# Designing a minibinder against a helical face of a four helix bundle protein

This site on a four helix bundle protein mixes greasy and charged chemistry. Aromatic and aliphatic side chains lie among lysines, arginines and glutamates, so a binder has to cover nonpolar surface without stranding the charges around it.

Target sequence: MKPDNLILDKSFEFSLLIIAFYKTMIVHKEFVLSKQLLRSSTSIGANVREASAAQTKKDFIAKMSIASKEARESEYWLLLIEKSKIVDIDCSIELQKATELIRILTSIVKTAQASLNQNN

Starting binder, 79 residues: SLLEEYEESDDSEILARMGFSPEMIKEYDEAYEKLVEEYEPQASDDMSEDEEEAFIAAFAEAFADILLEFLKRFKEENQ

In silico complex, binder last:
Amino acid sequence: MKPDNLILDKSFEFSLLIIAFYKTMIVHKEFVLSKQLLRSSTSIGANVREASAAQTKKDFIAKMSIASKEARESEYWLLLIEKSKIVDIDCSIELQKATELIRILTSIVKTAQASLNQNN
Amino acid sequence: SLLEEYEESDDSEILARMGFSPEMIKEYDEAYEKLVEEYEPQASDDMSEDEEEAFIAAFAEAFADILLEFLKRFKEENQ
């Protein structure tokens, strides 16, 4: 399997996980942080899919870097929800998956950037 | 209105960037518009705080179900 197929699948499954988490937040009457998290988390997959269609290595790196930024923002919202105790909810699985995405996306960007620099 | 935050549709842009066809985007937008049309007349100025929260929660859950349906359909069509 190519690494881009793995990240495509994982980022899409993360979007589904976060939508389920969003519904739980709605049950607890939290509408503000949950919406911010939903936007950032679904944007990860959108940028990964755009990167998979990139015509140049520079465009690929740009889109994967945005996906990485969105994954870090998603982790921030999840940490804020956890630490603030604004709702009594467990987000350890969501945090684990966000951290996994950050690690994968960071590696993809570093590898692609190194490849670009070697061609100079 | 109580639904004003949801009327700004970053969702359509995100779905389009995921690679949804123009036809699926149109269907999503139509489903979303029908949801707003169903819920918006139920909002009133004399709602209690508890009634407002229940209204927002019901709308948000229905919205999430629409989003899930279209994401699942997209996944099936792209396998």
């Amino acid at each position: 399997m190519k690494p881009d197929n793995l990240i495509l699948d994982k980022s899409f499954e993360f979007s589904l996980l976060i939508i389920a988490f969003y519904k739980t937040m709605i049950v607890h009457k939290e509408f503000v942080l949950s919406k911010q998290l939903l936007r950032s988390s679904t944007s990860i997959g959108a940028n990964v899919r755009e990167a998979s269609a990139a015509q140049t290595k520079k465009d690929f790196i740009a889109k994967m870097s945005i996906a990485s930024k969105e994954a870090r923002e998603s982790e921030y919202w999840l940490l804020l929800i956890e630490k603030s105790k604004i709702v009594d909810i467990d987000c350890s699985i969501e945090l684990q998956k966000a951290t996994e995405l950050i690690r994968i996306l960071t590696s993809i960007v570093k590898t692609a950037q190194a490849s670009l620099n070697q061609n100079n | 209105s109580l639904l004003e935050e949801y009327e700004e549709s970053d969702d359509s842009e995100i779905l389009a960037r995921m690679g949804f066809s123009p036809e699926m985007i149109k269907e999503y937008d139509e489903a979303y518009e029908k949801l707003v049309e169903e819920y918006e007349p139920q909002a009133s100025d004399d709602m209690s705080e508890d009634e407002e929260e229940a209204f927002i929660a019901a709308f948000a859950e229905a919205f999430a179900d629409i989003l899930l349906e279209f994401l699942k359909r997209f996944k099936e069509e792209n396998q």

The structures and binding effects described here all came from computational prediction, so they are plausible estimates rather than measurements.

In the starting model, the binder's fourth helix ran from target Phe31 past Tyr22 and Ile19 to Phe12, while its second helix met target Thr42, Ala46 and Glu50. Each trial mutated the current lead, initially this starting design, and was compared with it.

## Trial 1: Ala60 to Gly

Binder Ala60, in the fourth helix, rested against target Ile26. With glycine there, predicted binding was essentially unchanged. Gly60 only grazed target Tyr22 and Ile26, and binder Leu67 lost contact with target Leu38. This design apparently tolerated losing the methyl group, but the mutation was not kept.

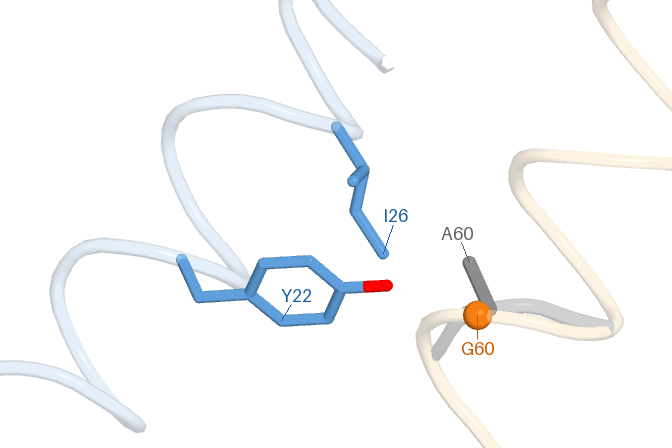
Ala60 to Gly near target Tyr22 and Ile26, with the old side chain in gray, the new residue in orange and target residues in blue. Dashes in these pictures mark polar contacts in a single prediction; the description keeps to bonds found in a majority of the models.

## Trial 2: Glu53 to Asp, Ala64 to Trp, Leu68 to Lys

Along the fourth helix, Glu53 touched target Lys29, Ala64 sat against target Tyr22 and Lys23, and Leu68 met target Ile19. The predicted effect was strongly negative, and the set was discarded. The model could not place this binder reliably. Tryptophan may have overfilled a small space, or lysine may have brought charge onto nonpolar surface, but the trial could not separate the causes.

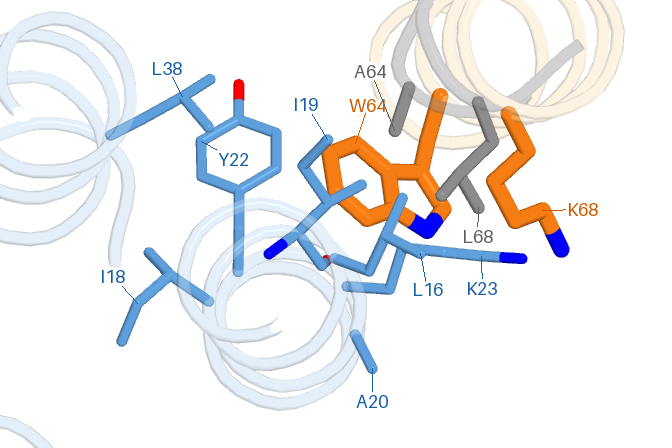
Ala64 to Trp and Leu68 to Lys, overlaid on the lead's pose, with target Leu16, Ile19, Tyr22, Lys23 and neighbors.

## Trial 3: Ile14 to Val, Phe63 to Trp, Phe74 to Leu

Ile14, in the second helix, contacted target Thr42. In the fourth, Phe63 skimmed target Tyr22 and Leu38, and Phe74 lay against target Arg49. The modelled interaction got weaker, so the lead stood.

Trp63 packed against target Tyr22, Lys35 and Leu38, but Val14 only brushed target Ala46, Leu74 had no stable partner, and binder Leu67 lost target Leu38. Those losses may have outweighed the larger ring's contacts.

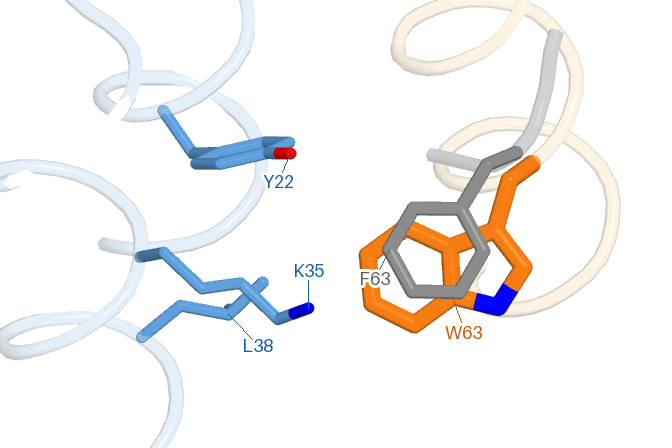
Phe63 to Trp with target Tyr22, Lys35 and Leu38.

## Trial 4: Glu53 to Asp

Glu53, early in the fourth helix, leaned on target Lys29. Shortening it improved predicted binding, and this variant became the current lead. Asp53 touched both Lys29 and Phe31 in the target's loop, although binder Leu68 lost target Ile19. The shorter acid probably fitted the loop more closely while keeping a suitable charge. In hindsight, the other mutations were the likelier trouble in trial 2.

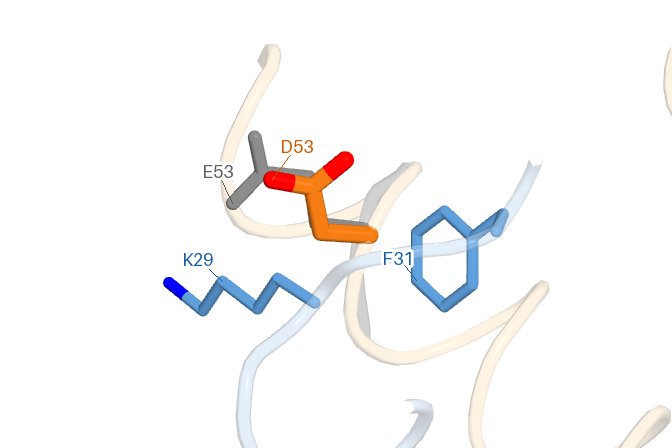
Glu53 to Asp with target Lys29 and Phe31.

## Trial 5: Phe74 to His

Phe74, late in the fourth helix, packed against target Arg49. Histidine was predicted to be strongly deleterious and was dropped. It hardly reached the arginine. A broad phenyl face suits arginine's flat guanidinium group and aliphatic stem, which might explain why neither the smaller, polar histidine nor the earlier leucine held this contact.

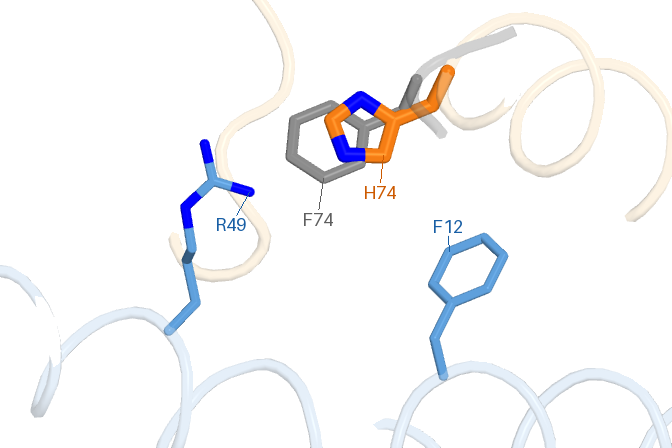
Phe74 to His with target Phe12 and Arg49.

## Trial 6: Ala57 to Val

Ala57, a turn beyond Asp53, sat against target Phe31. Predicted binding fell sharply with valine, and alanine stayed.

Val57 reached target Ile26 as well as Phe31, and binder Leu68 regained target Ile19. Binder Asp53 formed a salt bridge with target Lys29 but left Phe31. These contacts do not readily explain the drop, though a beta-branched side chain may crowd this spot and is less favorable in a helix.

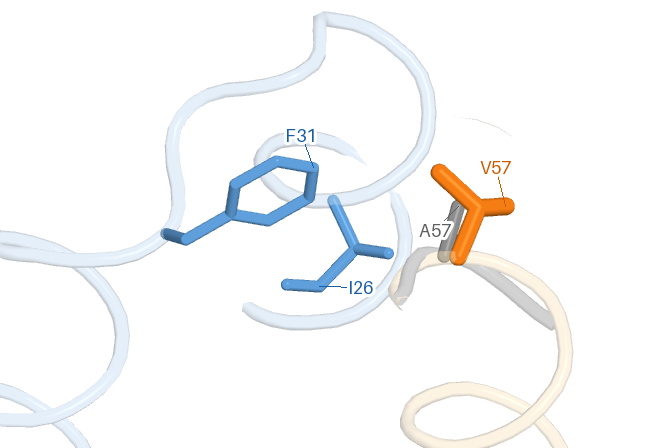
Ala57 to Val with target Ile26 and Phe31.

## Trial 7: Phe63 to Lys

In the current lead, Phe63 rested on target Leu38. The mutation had a negative predicted effect and was not retained. Lys63 found no lasting partner, and binder Leu67 also lost Leu38, though binder Tyr6 gained a backbone hydrogen bond with target Lys35. A flexible, charged chain was probably poor cover for the leucine.

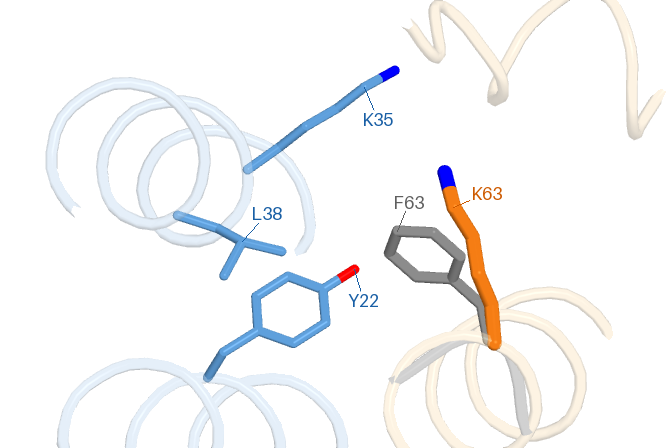
Phe63 to Lys with target Tyr22, Lys35 and Leu38.

## Trial 8: Ile14 to Leu, Arg17 to Glu, Glu61 to Ala

In the second helix, Ile14 touched target Thr42, while Arg17 hydrogen bonded to target Asn47 and formed a salt bridge with target Glu50. Glu61, in the fourth, grazed target Lys23. Together the mutations reduced predicted binding, leaving the lead in place.

Leu14 spread across target Thr42, Ser43 and Ala46, Ala61 lost steady contact, and binder Phe63 and Leu67 left target Leu38. Glu17 put a negative charge beside Glu50, making repulsion a likely contributor, although it was not tested alone.

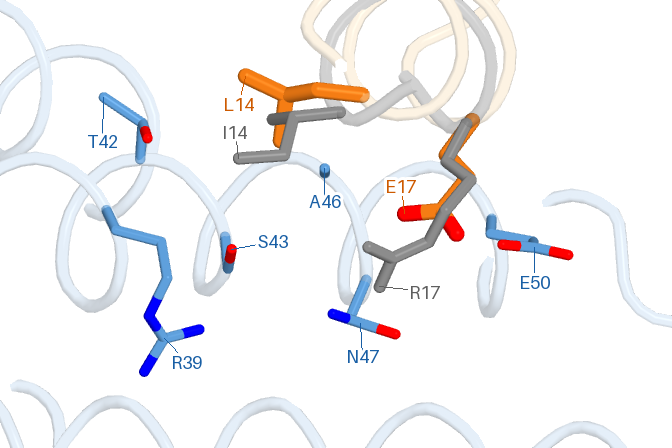
Arg17 to Glu and Ile14 to Leu near target Thr42, Ser43, Ala46, Asn47 and Glu50.

## Trial 9: Met18 to Phe

Met18, in the second helix, contacted target Phe12 and Ala46 in the current lead. The modelled interaction got stronger with phenylalanine, which was carried forward.

Phe18 kept both partners and added target Gly45 and Arg49. Glycine and alanine leave a shallow hollow on a helix, which a rigid ring probably filled better. Elsewhere, binder Tyr6 gained a backbone hydrogen bond with target Lys35 and binder Leu68 recovered target Ile19, while binder Arg17 lost its bond to target Asn47.

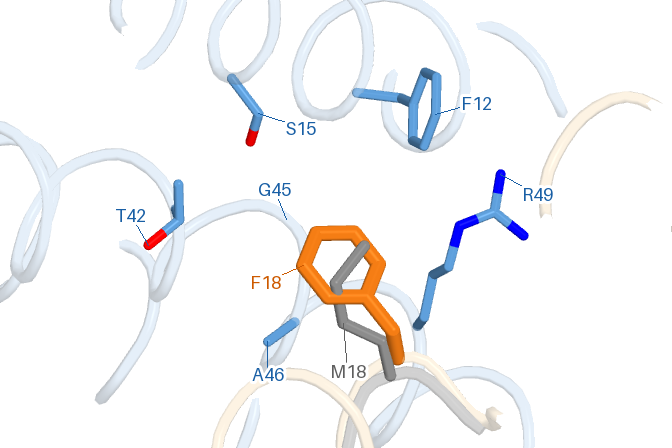
Met18 to Phe with target Phe12, Gly45, Ala46, Arg49 and neighbors.

## Trial 10: Glu5 to Phe

Glu5, in the first helix, lay just within reach of target Lys35. The swap was predicted to be neutral and was not adopted. Phe5 only skimmed target Val32 and Lys35, presumably burying little surface. Binder Tyr6 lost its bond with Lys35, and binder Asp53 left target Phe31.

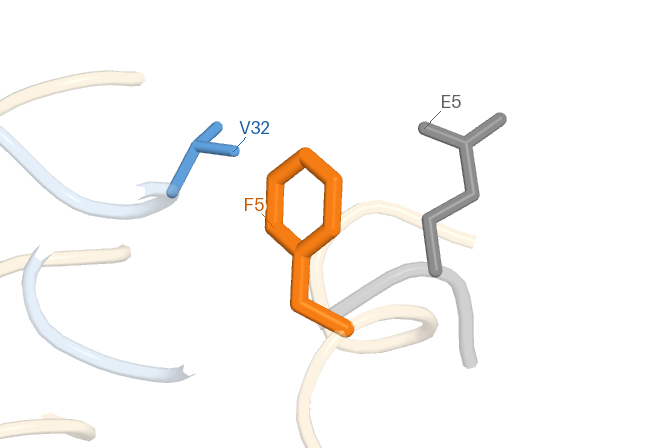
Glu5 to Phe with target Val32.

## Trial 11: Glu61 to Asp

Glu61 made glancing contact with target Lys23. Aspartate left predicted binding about the same, so the lead stayed. Asp61 did form a salt bridge with Lys23, but exposed ion pairs compete with water and often add little.

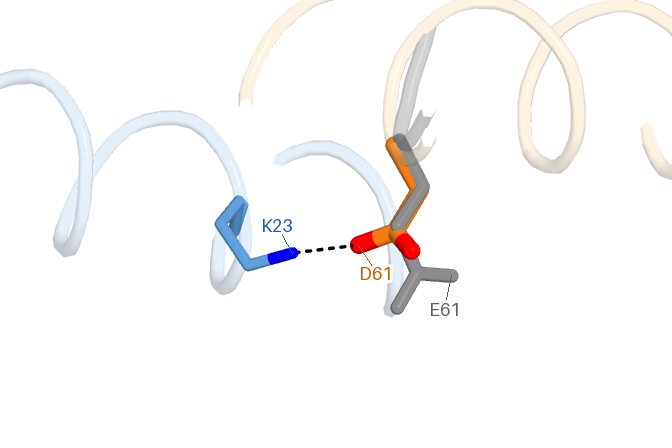
Glu61 to Asp with target Lys23.

## Trial 12: Leu67 to Val

Leu67, midway along the fourth helix, spanned target Ile19 and Leu38. The modelled interaction became much weaker, and leucine was kept. Val67 scarcely reached Ile19, while binder Ile14 lost target Thr42 and binder Phe63 lost Leu38. Valine was probably too short to bridge this patch, loosening the surrounding packing.

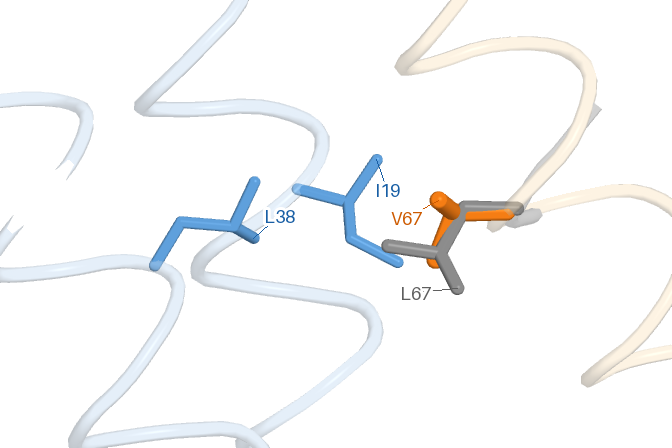
Leu67 to Val with target Ile19 and Leu38.

## Trial 13: Glu5 to Phe, Asp11 to Val, Lys72 to Leu

Glu5 brushed target Lys35, Asp11 in the second helix had no regular target partner, and Lys72 in the fourth grazed target Phe12 and Leu16. The combination was predicted to be beneficial and became the current lead.

Phe5 made a backbone hydrogen bond with Lys35, Val11 stayed clear of the target, and Leu72 packed against Leu16, while binder Leu68 lost target Ile19. Nonpolar cover for Leu16 is a plausible explanation. However, only Phe5 had been tested alone, with a neutral prediction, so no single mutation could be credited.

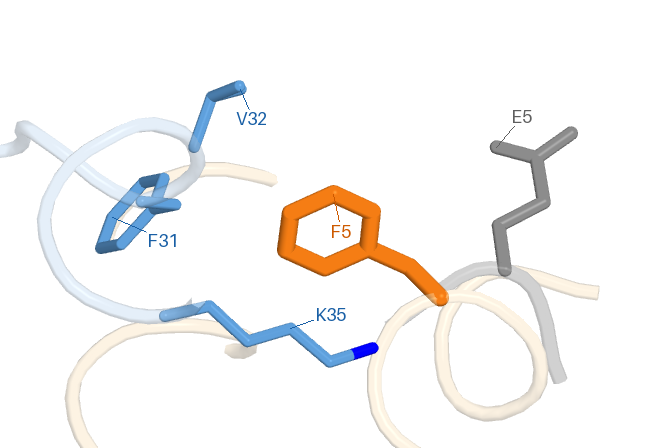
Glu5 to Phe with target Phe31, Val32 and Lys35.

## Trial 14: Ile56 to Leu, Ala60 to Gly, Phe74 to His

In the fourth helix, Ile56 touched target Phe31, Ala60 now met both target Tyr22 and Ile26, and Phe74 covered target Arg49. Predicted binding was greatly reduced, and none of the mutations was kept.

Leu56 maintained its contact, but Gly60 and His74 barely reached their partners. Binder Phe18 traded packing on Arg49 for a backbone hydrogen bond, and binder Phe63 left target Leu38. Thinner packing at several points probably added up.

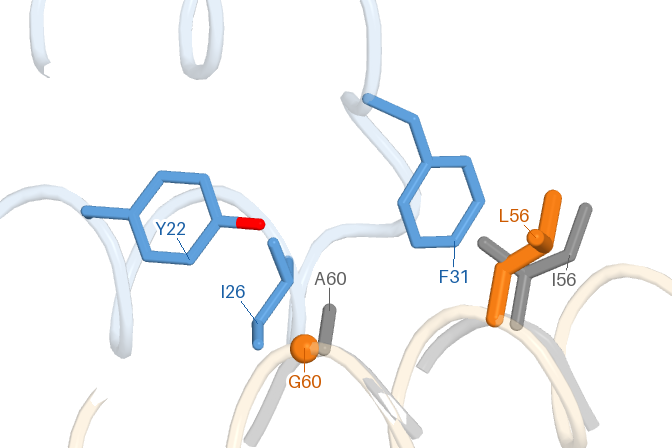
Ala60 to Gly and Ile56 to Leu with target Tyr22, Ile26 and Phe31.

## Trial 15: Ala60 to Gly

Ala60 nestled against target Tyr22 and Ile26. On this lead, glycine had a negative predicted effect and was rejected. It only brushed those residues, and binder Phe63 lost target Leu38. The same mutation had been neutral in trial 1, when alanine packed only on Ile26, so the methyl may have mattered more once it served both partners.

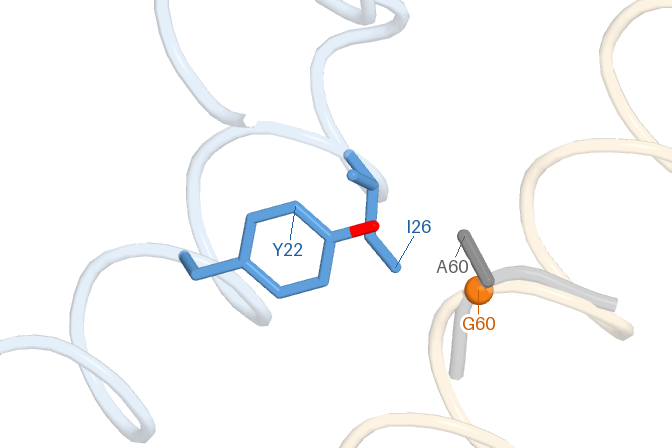
Ala60 to Gly with target Tyr22 and Ile26.

## Trial 16: Phe18 to Met

Phe18 lay across target Phe12, Gly45, Ala46 and Arg49. Restoring methionine weakened the modelled interaction, so phenylalanine remained. Met18 held only Phe12 and Ala46. Binder Arg17 regained target Asn47 and binder Leu71 reached target Leu16, but these apparently did not replace the ring's coverage, consistent with trial 9.

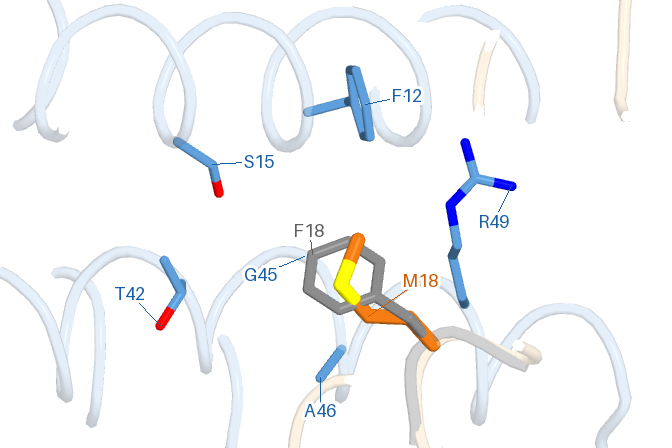
Phe18 to Met with target Phe12, Gly45, Ala46, Arg49 and neighbors.

## Trial 17: Ser9 to Asp

Ser9, at the start of the second helix, had no steady contact with the target. Predicted binding showed no real change, and serine stayed. Asp9 made no steady contact either, which probably explains the indifference.

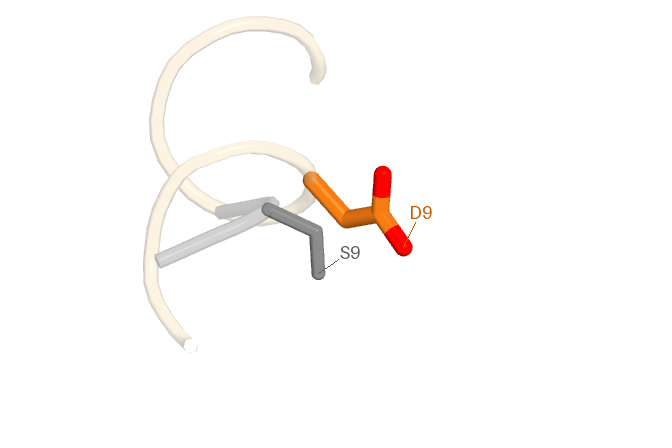
Ser9 to Asp, with no target residue close enough to be drawn.

## Trial 18: Phe74 to His

Phe74 shared target Arg49 with binder Phe18. Histidine reduced predicted binding and was not kept. His74 only grazed the arginine, Phe18 stopped packing on it, and binder Phe63 left target Leu38. The penalty was smaller than in trial 5, but again suggested that this position suited a full phenyl ring.

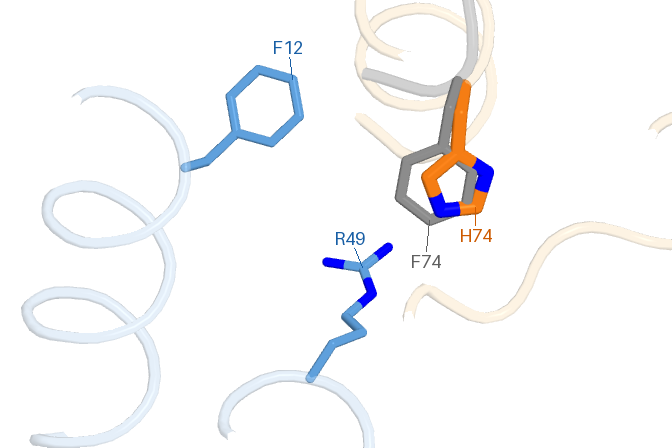
Phe74 to His with target Phe12 and Arg49.

## The best design

The lead from trial 13 was best overall, with a confidently modelled interface and predicted binding far better than the start. It carried Glu5 to Phe, Asp11 to Val, Met18 to Phe, Glu53 to Asp and Lys72 to Leu.

Final sequence: SLLEFYEESDVSEILARFGFSPEMIKEYDEAYEKLVEEYEPQASDDMSEDEEDAFIAAFAEAFADILLEFLLRFKEENQ

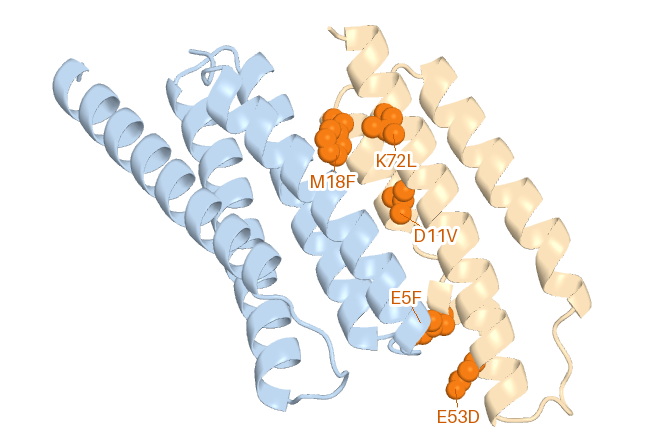
The whole final complex, with the target pale blue, the binder pale orange and side chains that differ from the start as orange spheres.

## What this target wants from a binder

The predictions favored phenylalanine at binder positions 18 and 74, the first over target Gly45 and Ala46, and both against target Arg49. They also favored nonpolar cover for the central patch, with binder Leu67 spanning target Ile19 and Leu38, and binder Phe63 on Leu38. Binder Leu72 on target Leu16 was supported only as part of a combination.

Near target Tyr22, Ile26 and Phe31, the models preferred alanine at binder positions 57 and 60, and aspartate at 53 beside target Lys29. The best design also retained salt bridges from binder Arg17, Asp65 and Lys75 to target Glu50, Lys23 and Glu13, respectively, though none was tested in isolation.

The predictions argued against valine at binder positions 57 or 67, glycine at 60, lysine at 63 and histidine at 74. With less certainty, they disfavored an acid facing target Glu50 and the pairing of tryptophan at binder position 64 with lysine at 68.